# Designing a nanobody against a nuclear transport factor 2 family protein

The target is a nuclear transport factor 2 family protein: MTTEDVLDHHLDAFTGQDLDECLADYTDDSVIITNMGTFRGLDEIEDLFAGLFEEFSQDGSTIELDQKEIEGEYAYIVWHGETPDNDYEFCTDTFVVEDGAITQQTFAGKVEPKA

The starting nanobody, numbered sequentially along its chain: EVQLVESGGGLVQPGGSLRLSCAASGRTDAINVMAWYRQAPGKGRELVAGIRSDGRTRYADSVKGRFTISRDNAKNTLYLQMNSLRPEDTAVYYCVANVREDNSYGDSELLLKNYWGQGTLVTVSS

This is the structural model for those sequences.
Amino acid sequence: MTTEDVLDHHLDAFTGQDLDECLADYTDDSVIITNMGTFRGLDEIEDLFAGLFEEFSQDGSTIELDQKEIEGEYAYIVWHGETPDNDYEFCTDTFVVEDGAITQQTFAGKVEPKA
Amino acid sequence: EVQLVESGGGLVQPGGSLRLSCAASGRTDAINVMAWYRQAPGKGRELVAGIRSDGRTRYADSVKGRFTISRDNAKNTLYLQMNSLRPEDTAVYYCVANVREDNSYGDSELLLKNYWGQGTLVTVSS
């Protein structure tokens, strides 16, 4: 599987709200570093995505992919979105893909609560 | 852009069966995933079952082996066959569709837009 294949599978799993397929892209050694905290291993990553799926399943929620770049083992995206709870005004992720899995990921986003 | 209308809810005894339907209209060519969610009185909404455009399905643990999701592409209709119903299955059941649109012209690609139906009530009681 190429880096792009893994990214595309990951985006499909997220848009389809399929937690099991989303987690299949990670291992117990994976780390997601964000501007809001760091998530290490499958248990913490599952908790992260379970919360995100709860938020993004809401009526009227949107995600738009603004940019996608692949360079060797690195994947990079820029996106924005909206839910009833938050405006995701500008978000970016970088993924490091090794042996068909996301081993490292960063996320940064300008997320504005609506309340 | 997408409109969803549920039907098939009603009153049924424990151990009984019901089949829910969801008719989709509008931009149905862009639907990526369809799903059933339910909301019991005083509780949050929960995923019951989902089906992707490629036919892959998934189920909540609480309904595995009892419920079957399916889709008739010719009729743009989603189904939920519910067998061995229990009182805890009592809820309003909602049809949900996720729209995804690819864009090859350098504009933003719509990865997710969710639409919800009005719901259909299922009551499981003696």
């Amino acid at each position: 599987m190429t880096t792009e294949d893994v990214l595309d599978h990951h985006l499909d799993a997220f848009t389809g709200q399929d937690l099991d397929e989303c987690l299949a892209d990670y291992t117990d050694d994976s780390v997601i570093i964000t501007n809001m905290g760091t998530f290490r291993g499958l248990d913490e990553i599952e908790d992260l995505f379970a919360g995100l799926f709860e938020e993004f399943s809401q009526d009227g929620s949107t995600i738009e992919l603004d940019q996608k770049e692949i360079e060797g083992e690195y994947a990079y995206i820029v996106w924005h979105g909206e839910t009833p709870d938050n405006d995701y005004e500008f978000c970016t992720d970088t993924f490091v893909v090794e042996d068909g899995a996301i081993t490292q990921q960063t996320f940064a986003g300008k997320v504005e609560p609506k309340a | 852009e997408v409109q969803l209308v549920e039907s098939g809810g009603g009153l049924v005894q424990p151990g009984g069966s019901l089949r829910l339907s969801c008719a989709a209209s509008g931009r149905t060519d862009a639907i990526n995933v369809m799903a059933w969610y339910r909301q019991a009185p005083g509780k949050g909404r929960e995923l019951v079952a989902g089906i992707r455009s490629d036919g892959r399905t998934r189920y909540a643990d609480s309904v595995k082996g009892r419920f079957t999701i399916s889709r008739d592409n010719a009729k743009n209709t989603l189904y939920l066959q519910m067998n061995s119903l229990r009182p805890e299955d009592t809820a309003v059941y909602y049809c949900v569709a996720n729209v995804r649109e690819d864009n090859s012209y350098g504009d933003s690609e719509l990865l997710l837009k969710n639409y919800w139906g009005q719901g259909t009530l299922v009551t499981v009681s003696s």

All structures and binding effects described here are computed predictions; none has been measured.

## CDR3 and the target strand

Q: Round 1 makes N114S, near the end of the binder's CDR3. What happens?

A: The variant ranks better than the start and becomes the working design. Like asparagine, serine hydrogen-bonds to the backbone of target F56 and pairs its main chain with target G60 and S61. The gain may arise elsewhere: binder R100 adds a hydrogen bond to target T15, binder W116 meets target Q58, and binder S108 switches from target D66 to E64.

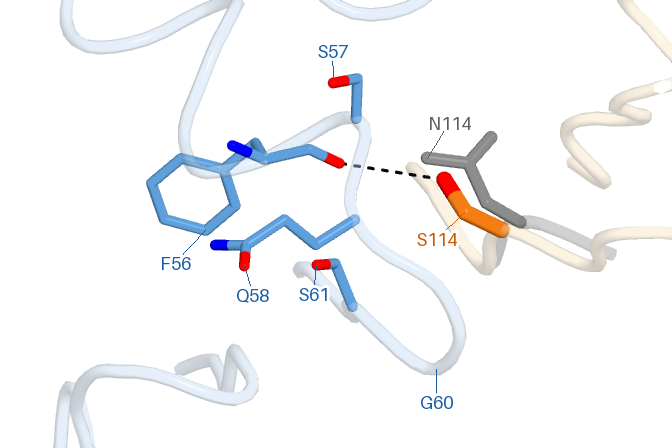
N114S beside target F56, S57, Q58, G60 and S61, with the old side chain gray, the new one orange and target residues blue. In every panel, a dashed line is a polar contact in that particular model; the text counts only contacts that most of the models share.

Q: Round 2 removes that side chain with S114G. How does the design fare?

A: It ranks far worse, so S114 stays. Glycine keeps the main-chain pairing with target G60 and S61 but loses the bond to F56. Hydrogen bonds from binder R45 to target E54 and binder R100 to target T15 also disappear. Glycine's flexibility may loosen this end of the loop.

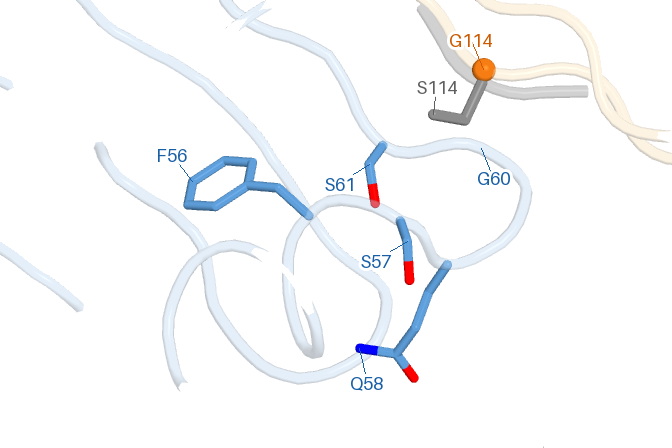
S114G with target F56, S57, Q58, G60 and S61.

Q: What does D107H, earlier in CDR3, do in round 3?

A: It is predicted to destabilize the complex and is dropped. Aspartate only grazes target L65 and D66, and histidine grazes just L65. Such faint contacts explain little, although binder R100 again loses its bond to target T15.

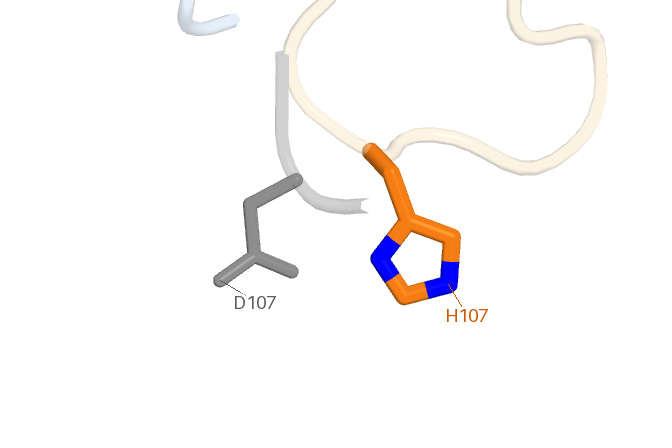
D107H, with no target residue near enough to be drawn.

## CDR2 and the loop at target D18

Q: Round 4 replaces two CDR2 arginines with R52Y/R58G. What is the effect?

A: The variant is expected to be a much weaker binder, and both arginines stay. Each forms a salt bridge with target D18, and R58 also bonds to the backbone of target Q17. Tyrosine merely rests against D18, while glycine makes no lasting contact. Losing positive charge beside an acidic residue is a likely cause, but the two substitutions cannot be judged separately.

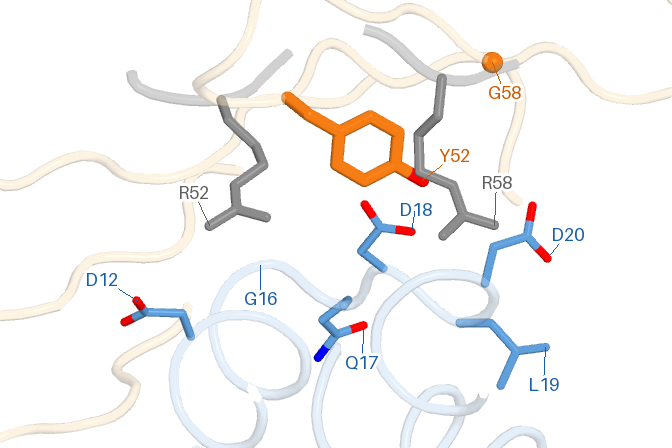
R52Y/R58G with target D12 and G16 through D20.

## CDR3 between strand and helix

Q: Round 5 puts an aromatic ring into CDR3 with L111Y. How does it rank?

A: Far worse, and the working design is unchanged. Binder L111 pairs its backbone with target I63 and lays its side chain against I63 and L65. The tyrosine variant cannot be placed reliably on the target, so its contacts are unknown. A larger ring with a polar tip may fit this hydrophobic patch poorly.

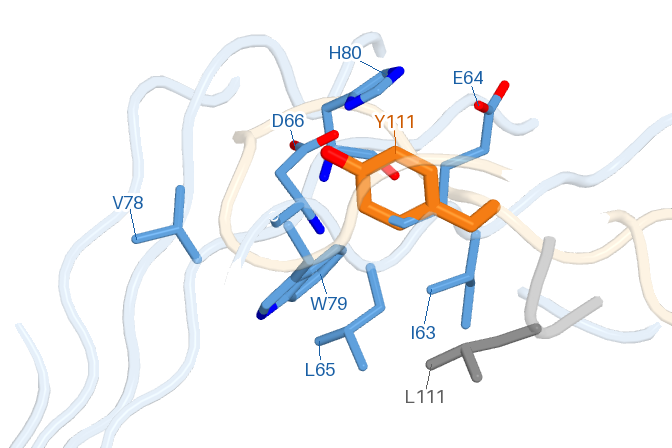
L111Y laid onto the earlier design's pose, with target I63 through D66 and V78 through H80.

Q: What follows from R100I, near the start of CDR3, in round 6?

A: The modelled interface deteriorates sharply, so arginine is retained. R100 forms a salt bridge with D12 and a hydrogen bond with T15 on the target's helix. An isoleucine side chain can make neither, which plausibly explains why no dependable binding arrangement emerges.

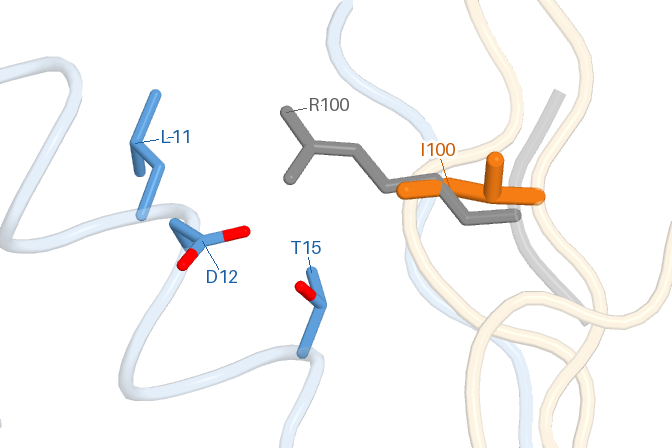
R100I with target L11, D12 and T15.

Q: Round 7 combines E109V/S114Q, both in CDR3. What is the result?

A: The pair ranks far worse and is discarded. In the working design, binder E109 pairs its backbone with target L65, while binder S114 bonds to target F56, G60 and S61. The variant's placement is uncertain. Branched valine or long glutamine could disturb these ends of the paired stretch, but neither is tested alone.

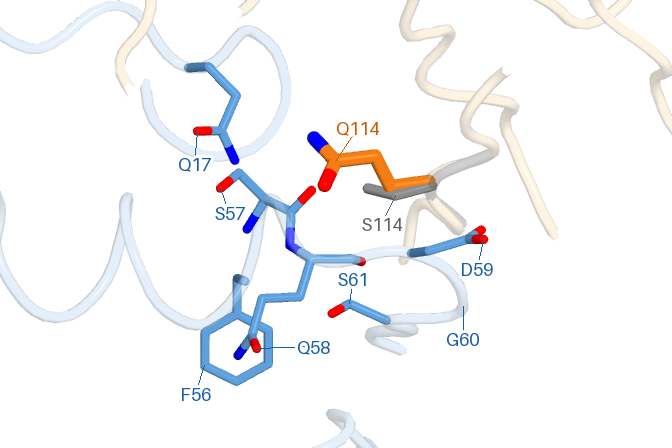
S114Q laid onto the earlier design's pose, with target Q17 and F56 through S61.

Q: How does CDR3 respond to S108F/L111W in round 8?

A: The pair is predicted to destabilize the complex greatly and is not kept. Serine offers a hydrogen bond to target E64, and leucine fits against target I63 and L65. With both enlarged, the model gives no trustworthy contacts. Crowding along the strand is a reasonable guess, though this round cannot apportion it.

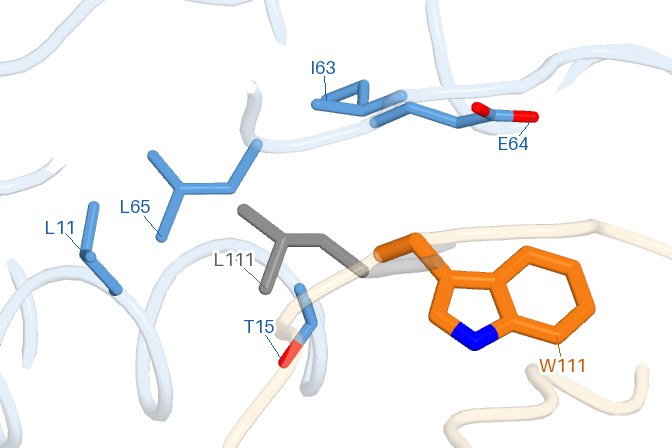
L111W with target L11, T15, I63, E64 and L65.

Q: Round 9 shortens a CDR3 side chain with K113T. What changes?

A: A much weaker binder is expected, so K113 remains. Lysine lies against target T62, whereas the threonine variant has no reliable docking position. Lysine's long, flexible chain may cover T62 in a way that a short, branched one cannot.

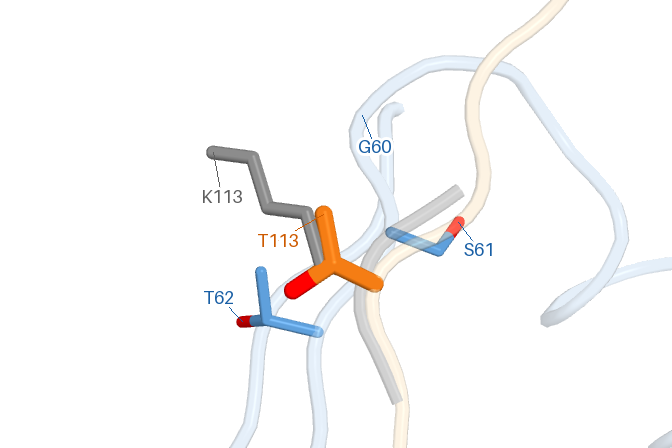
K113T with target G60, S61 and T62.

Q: Where does the CDR3 pair S108T/L112Y rank in round 10?

A: It ranks far worse and is set aside. Tyrosine keeps leucine's contacts with target S61 and I63, reaches T15 and F56, and bonds to the F56 backbone. Threonine, however, loses serine's bond to target E64, and binder R100 loses its bond to target T15. Added contacts do not guarantee a better design, and tyrosine's own effect is unresolved.

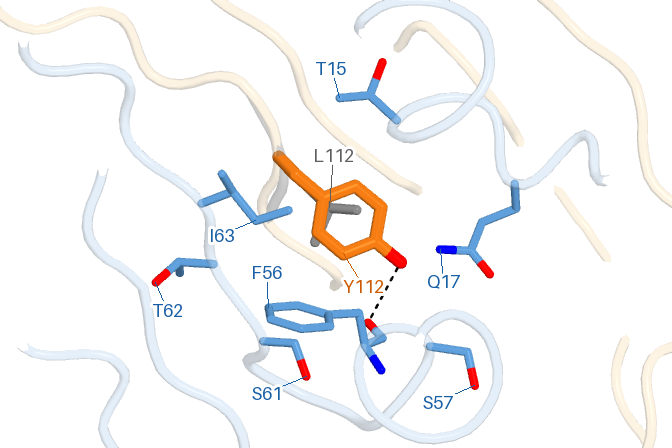
L112Y with target T15, Q17, F56, S57 and S61 through I63.

Q: Round 11 takes S108F on its own. What does it show?

A: The modelled interface deteriorates greatly, and serine stays. Phenylalanine trades the hydrogen bond to target E64 for contact with D66. Binder Y37 also parts from target S57, and binder R100 loses its bond to target T15. This acidic stretch seems better suited to a small polar group than to a hydrophobic ring.

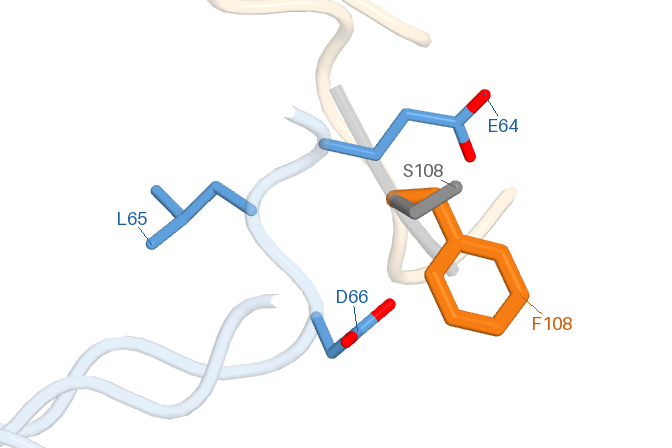
S108F with target E64, L65 and D66.

## CDR1 and the target helix

Q: Round 12 puts an aromatic ring into CDR1 with N32F. What happens?

A: The substitution is predicted to stabilize the complex and joins S114 in the working design. Asparagine only brushes target T15 and G16, while phenylalanine settles against both. Binder N98 and L112 also gain contact with T15, though some contacts go, including the salt bridge from binder R52 to target D18. Glycine leaves the helix surface open, which probably suits a flat ring.

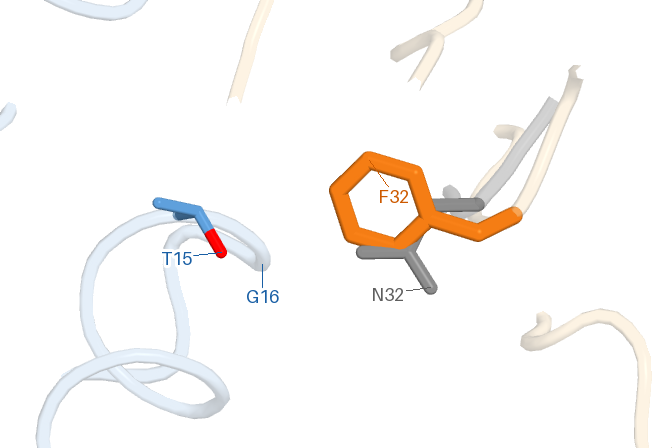
N32F with target T15 and G16.

Q: Round 13 adds a hydroxyl to that ring with F32Y. How does it compare?

A: It ranks far worse, so F32 is kept. Tyrosine contacts target D12 and T15 instead of T15 and G16. Binder R58 no longer rests against target D18, and binder R100 loses its bond to target T15. Accommodating the hydroxyl may shift the ring and unsettle its neighbours.

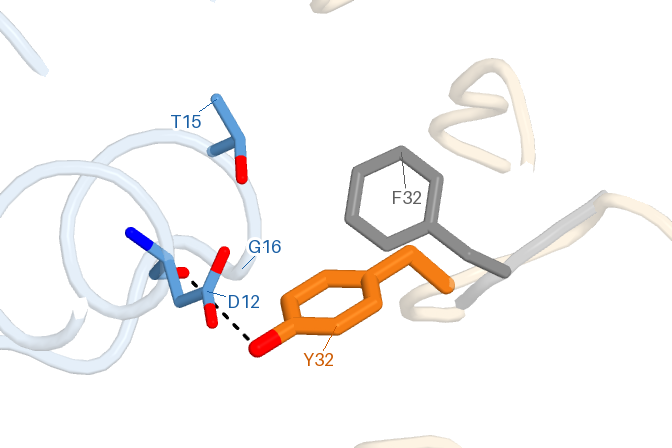
F32Y with target D12, T15 and G16.

## The CDR3 strand and neighbouring loops

Q: What does E109M, in CDR3, do in round 14?

A: It is expected to give a weaker binder and is dropped. Glutamate and methionine make the same main-chain hydrogen bond with target L65, so the contacts do not explain the difference.

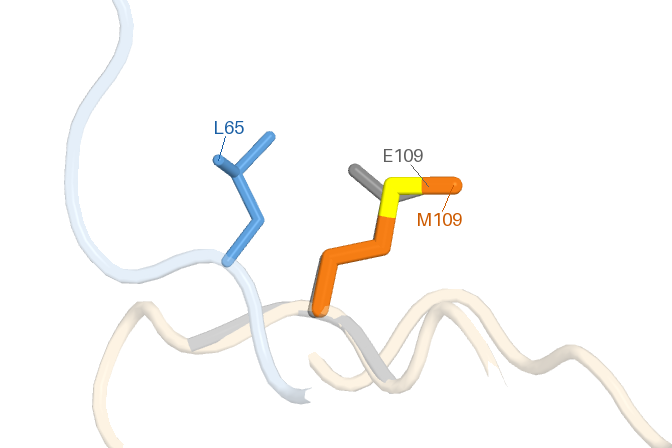
E109M with target L65.

Q: Round 15 changes CDR2 and CDR3 together with R58N/E109I. What is the effect?

A: The modelled interface deteriorates, and neither substitution is carried forward. Binder R58 bonds to the backbone of target G16 and Q17 and lies against D18, whereas the shorter asparagine holds no persistent contact. Isoleucine preserves the backbone pairing with target L65. The lost arginine contacts are a plausible cause, but round 14 shows that position 109 can matter without any visible change.

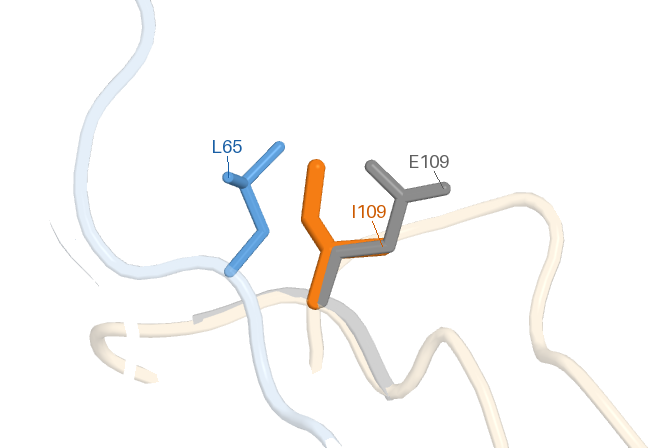
E109I with target L65.

Q: Round 16 reverses one CDR3 charge and restores a starting residue with E109K/S114N. How does it fare?

A: The modelled interface improves, and this variant becomes the working design. Lysine keeps the backbone bond with target L65. By now serine at 114 makes only its main-chain bonds to target G60 and S61; asparagine keeps these, regains the bond to F56 and touches S57. Binder F32 and R100 also settle against target D12, while a few other contacts lapse.

Lysine may suit the acidic target, although no new salt bridge appears. Neither substitution can take sole credit, and since serine ranks better in round 1, asparagine is not always preferred.

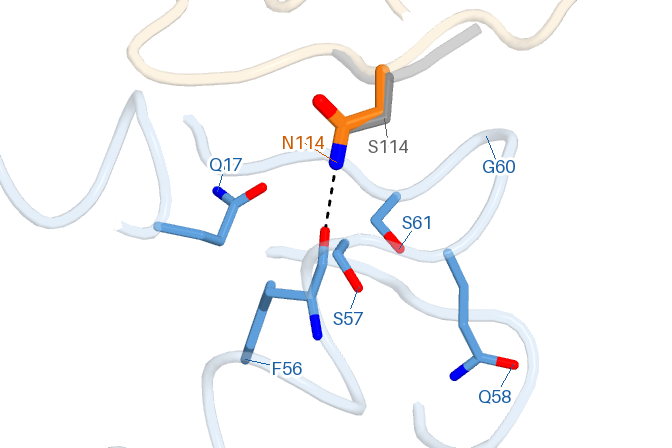
S114N with target Q17, F56, S57, Q58, G60 and S61.

Q: Round 17 changes CDR1 and CDR3 with F32L/L110Y. What is the result?

A: The pair is predicted to destabilize the complex severely and is discarded. Beforehand, binder F32 covers target D12 and T15, while binder L110 only skims target I63 and E64. The variant cannot be positioned with confidence. Losing the ring at 32, adding one at 110, or both could be responsible.

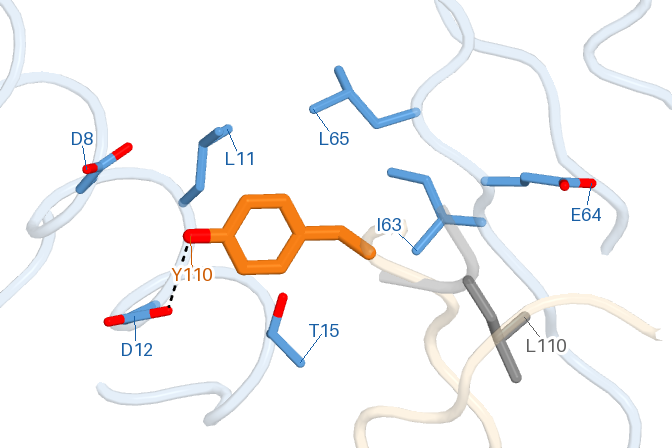
L110Y with target D8, L11, D12, T15 and I63 through L65.

Q: How does S108T, alone in CDR3, rank in round 18?

A: It ranks worse, so serine remains. Binder S108 now hydrogen-bonds to target D66, whereas threonine makes only glancing contact with L65. Binder R100 also loses its close fit against target D12 and its bond to T15. Threonine still has a hydroxyl, but its extra methyl may turn that group away from its partner.

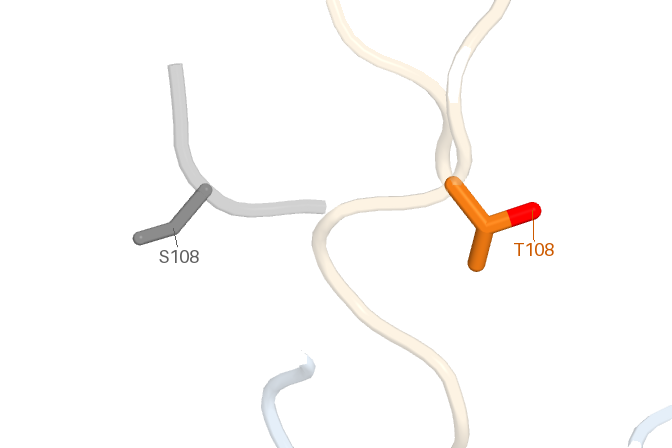
S108T with the old binder laid onto the new pose and no target residue near enough to be drawn.

## The whole interface

The best design comes from round 16 and ranks far better than the start. It carries N32F/E109K, with position 114 back to asparagine.

Its sequence: EVQLVESGGGLVQPGGSLRLSCAASGRTDAIFVMAWYRQAPGKGRELVAGIRSDGRTRYADSVKGRFTISRDNAKNTLYLQMNSLRPEDTAVYYCVANVREDNSYGDSKLLLKNYWGQGTLVTVSS

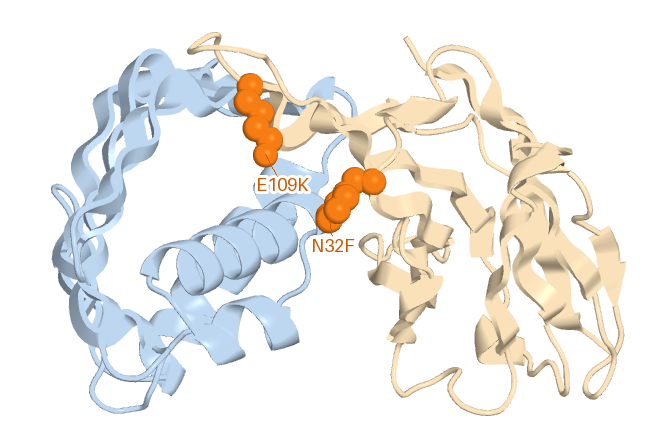
The final complex, with the target pale blue, the binder pale orange and side chains that differ from the start as orange spheres.

## What this target wants from a binder

The predictions favor a CDR3 whose backbone, at 109, 111, 112 and 114, pairs with the target strand from G60 to L65. Along it, they favor a small serine at 108 for target E64 or D66, leucines at 111 and 112 against target I63, and a long lysine at 113 over target T62. Position 114 suits a compact hydrogen-bonding residue, serine or asparagine. Lysine at 109 is supported only together with N114.

At the target's helix and adjoining loop, the predictions favor phenylalanine at binder position 32 over T15, and arginines at binder positions 52, 58 and 100 for acidic D12 and D18. Binder R45, R56 and W116 also make contacts but are never varied.

The predictions argue against removing those arginines, enlarging 108, shortening 113, or placing tyrosine at 32, methionine at 109, a bulky aromatic at 111 or glycine at 114. Many lower-ranked variants also lose the hydrogen bond from binder R100 to target T15, so it is worth checking even after a distant substitution.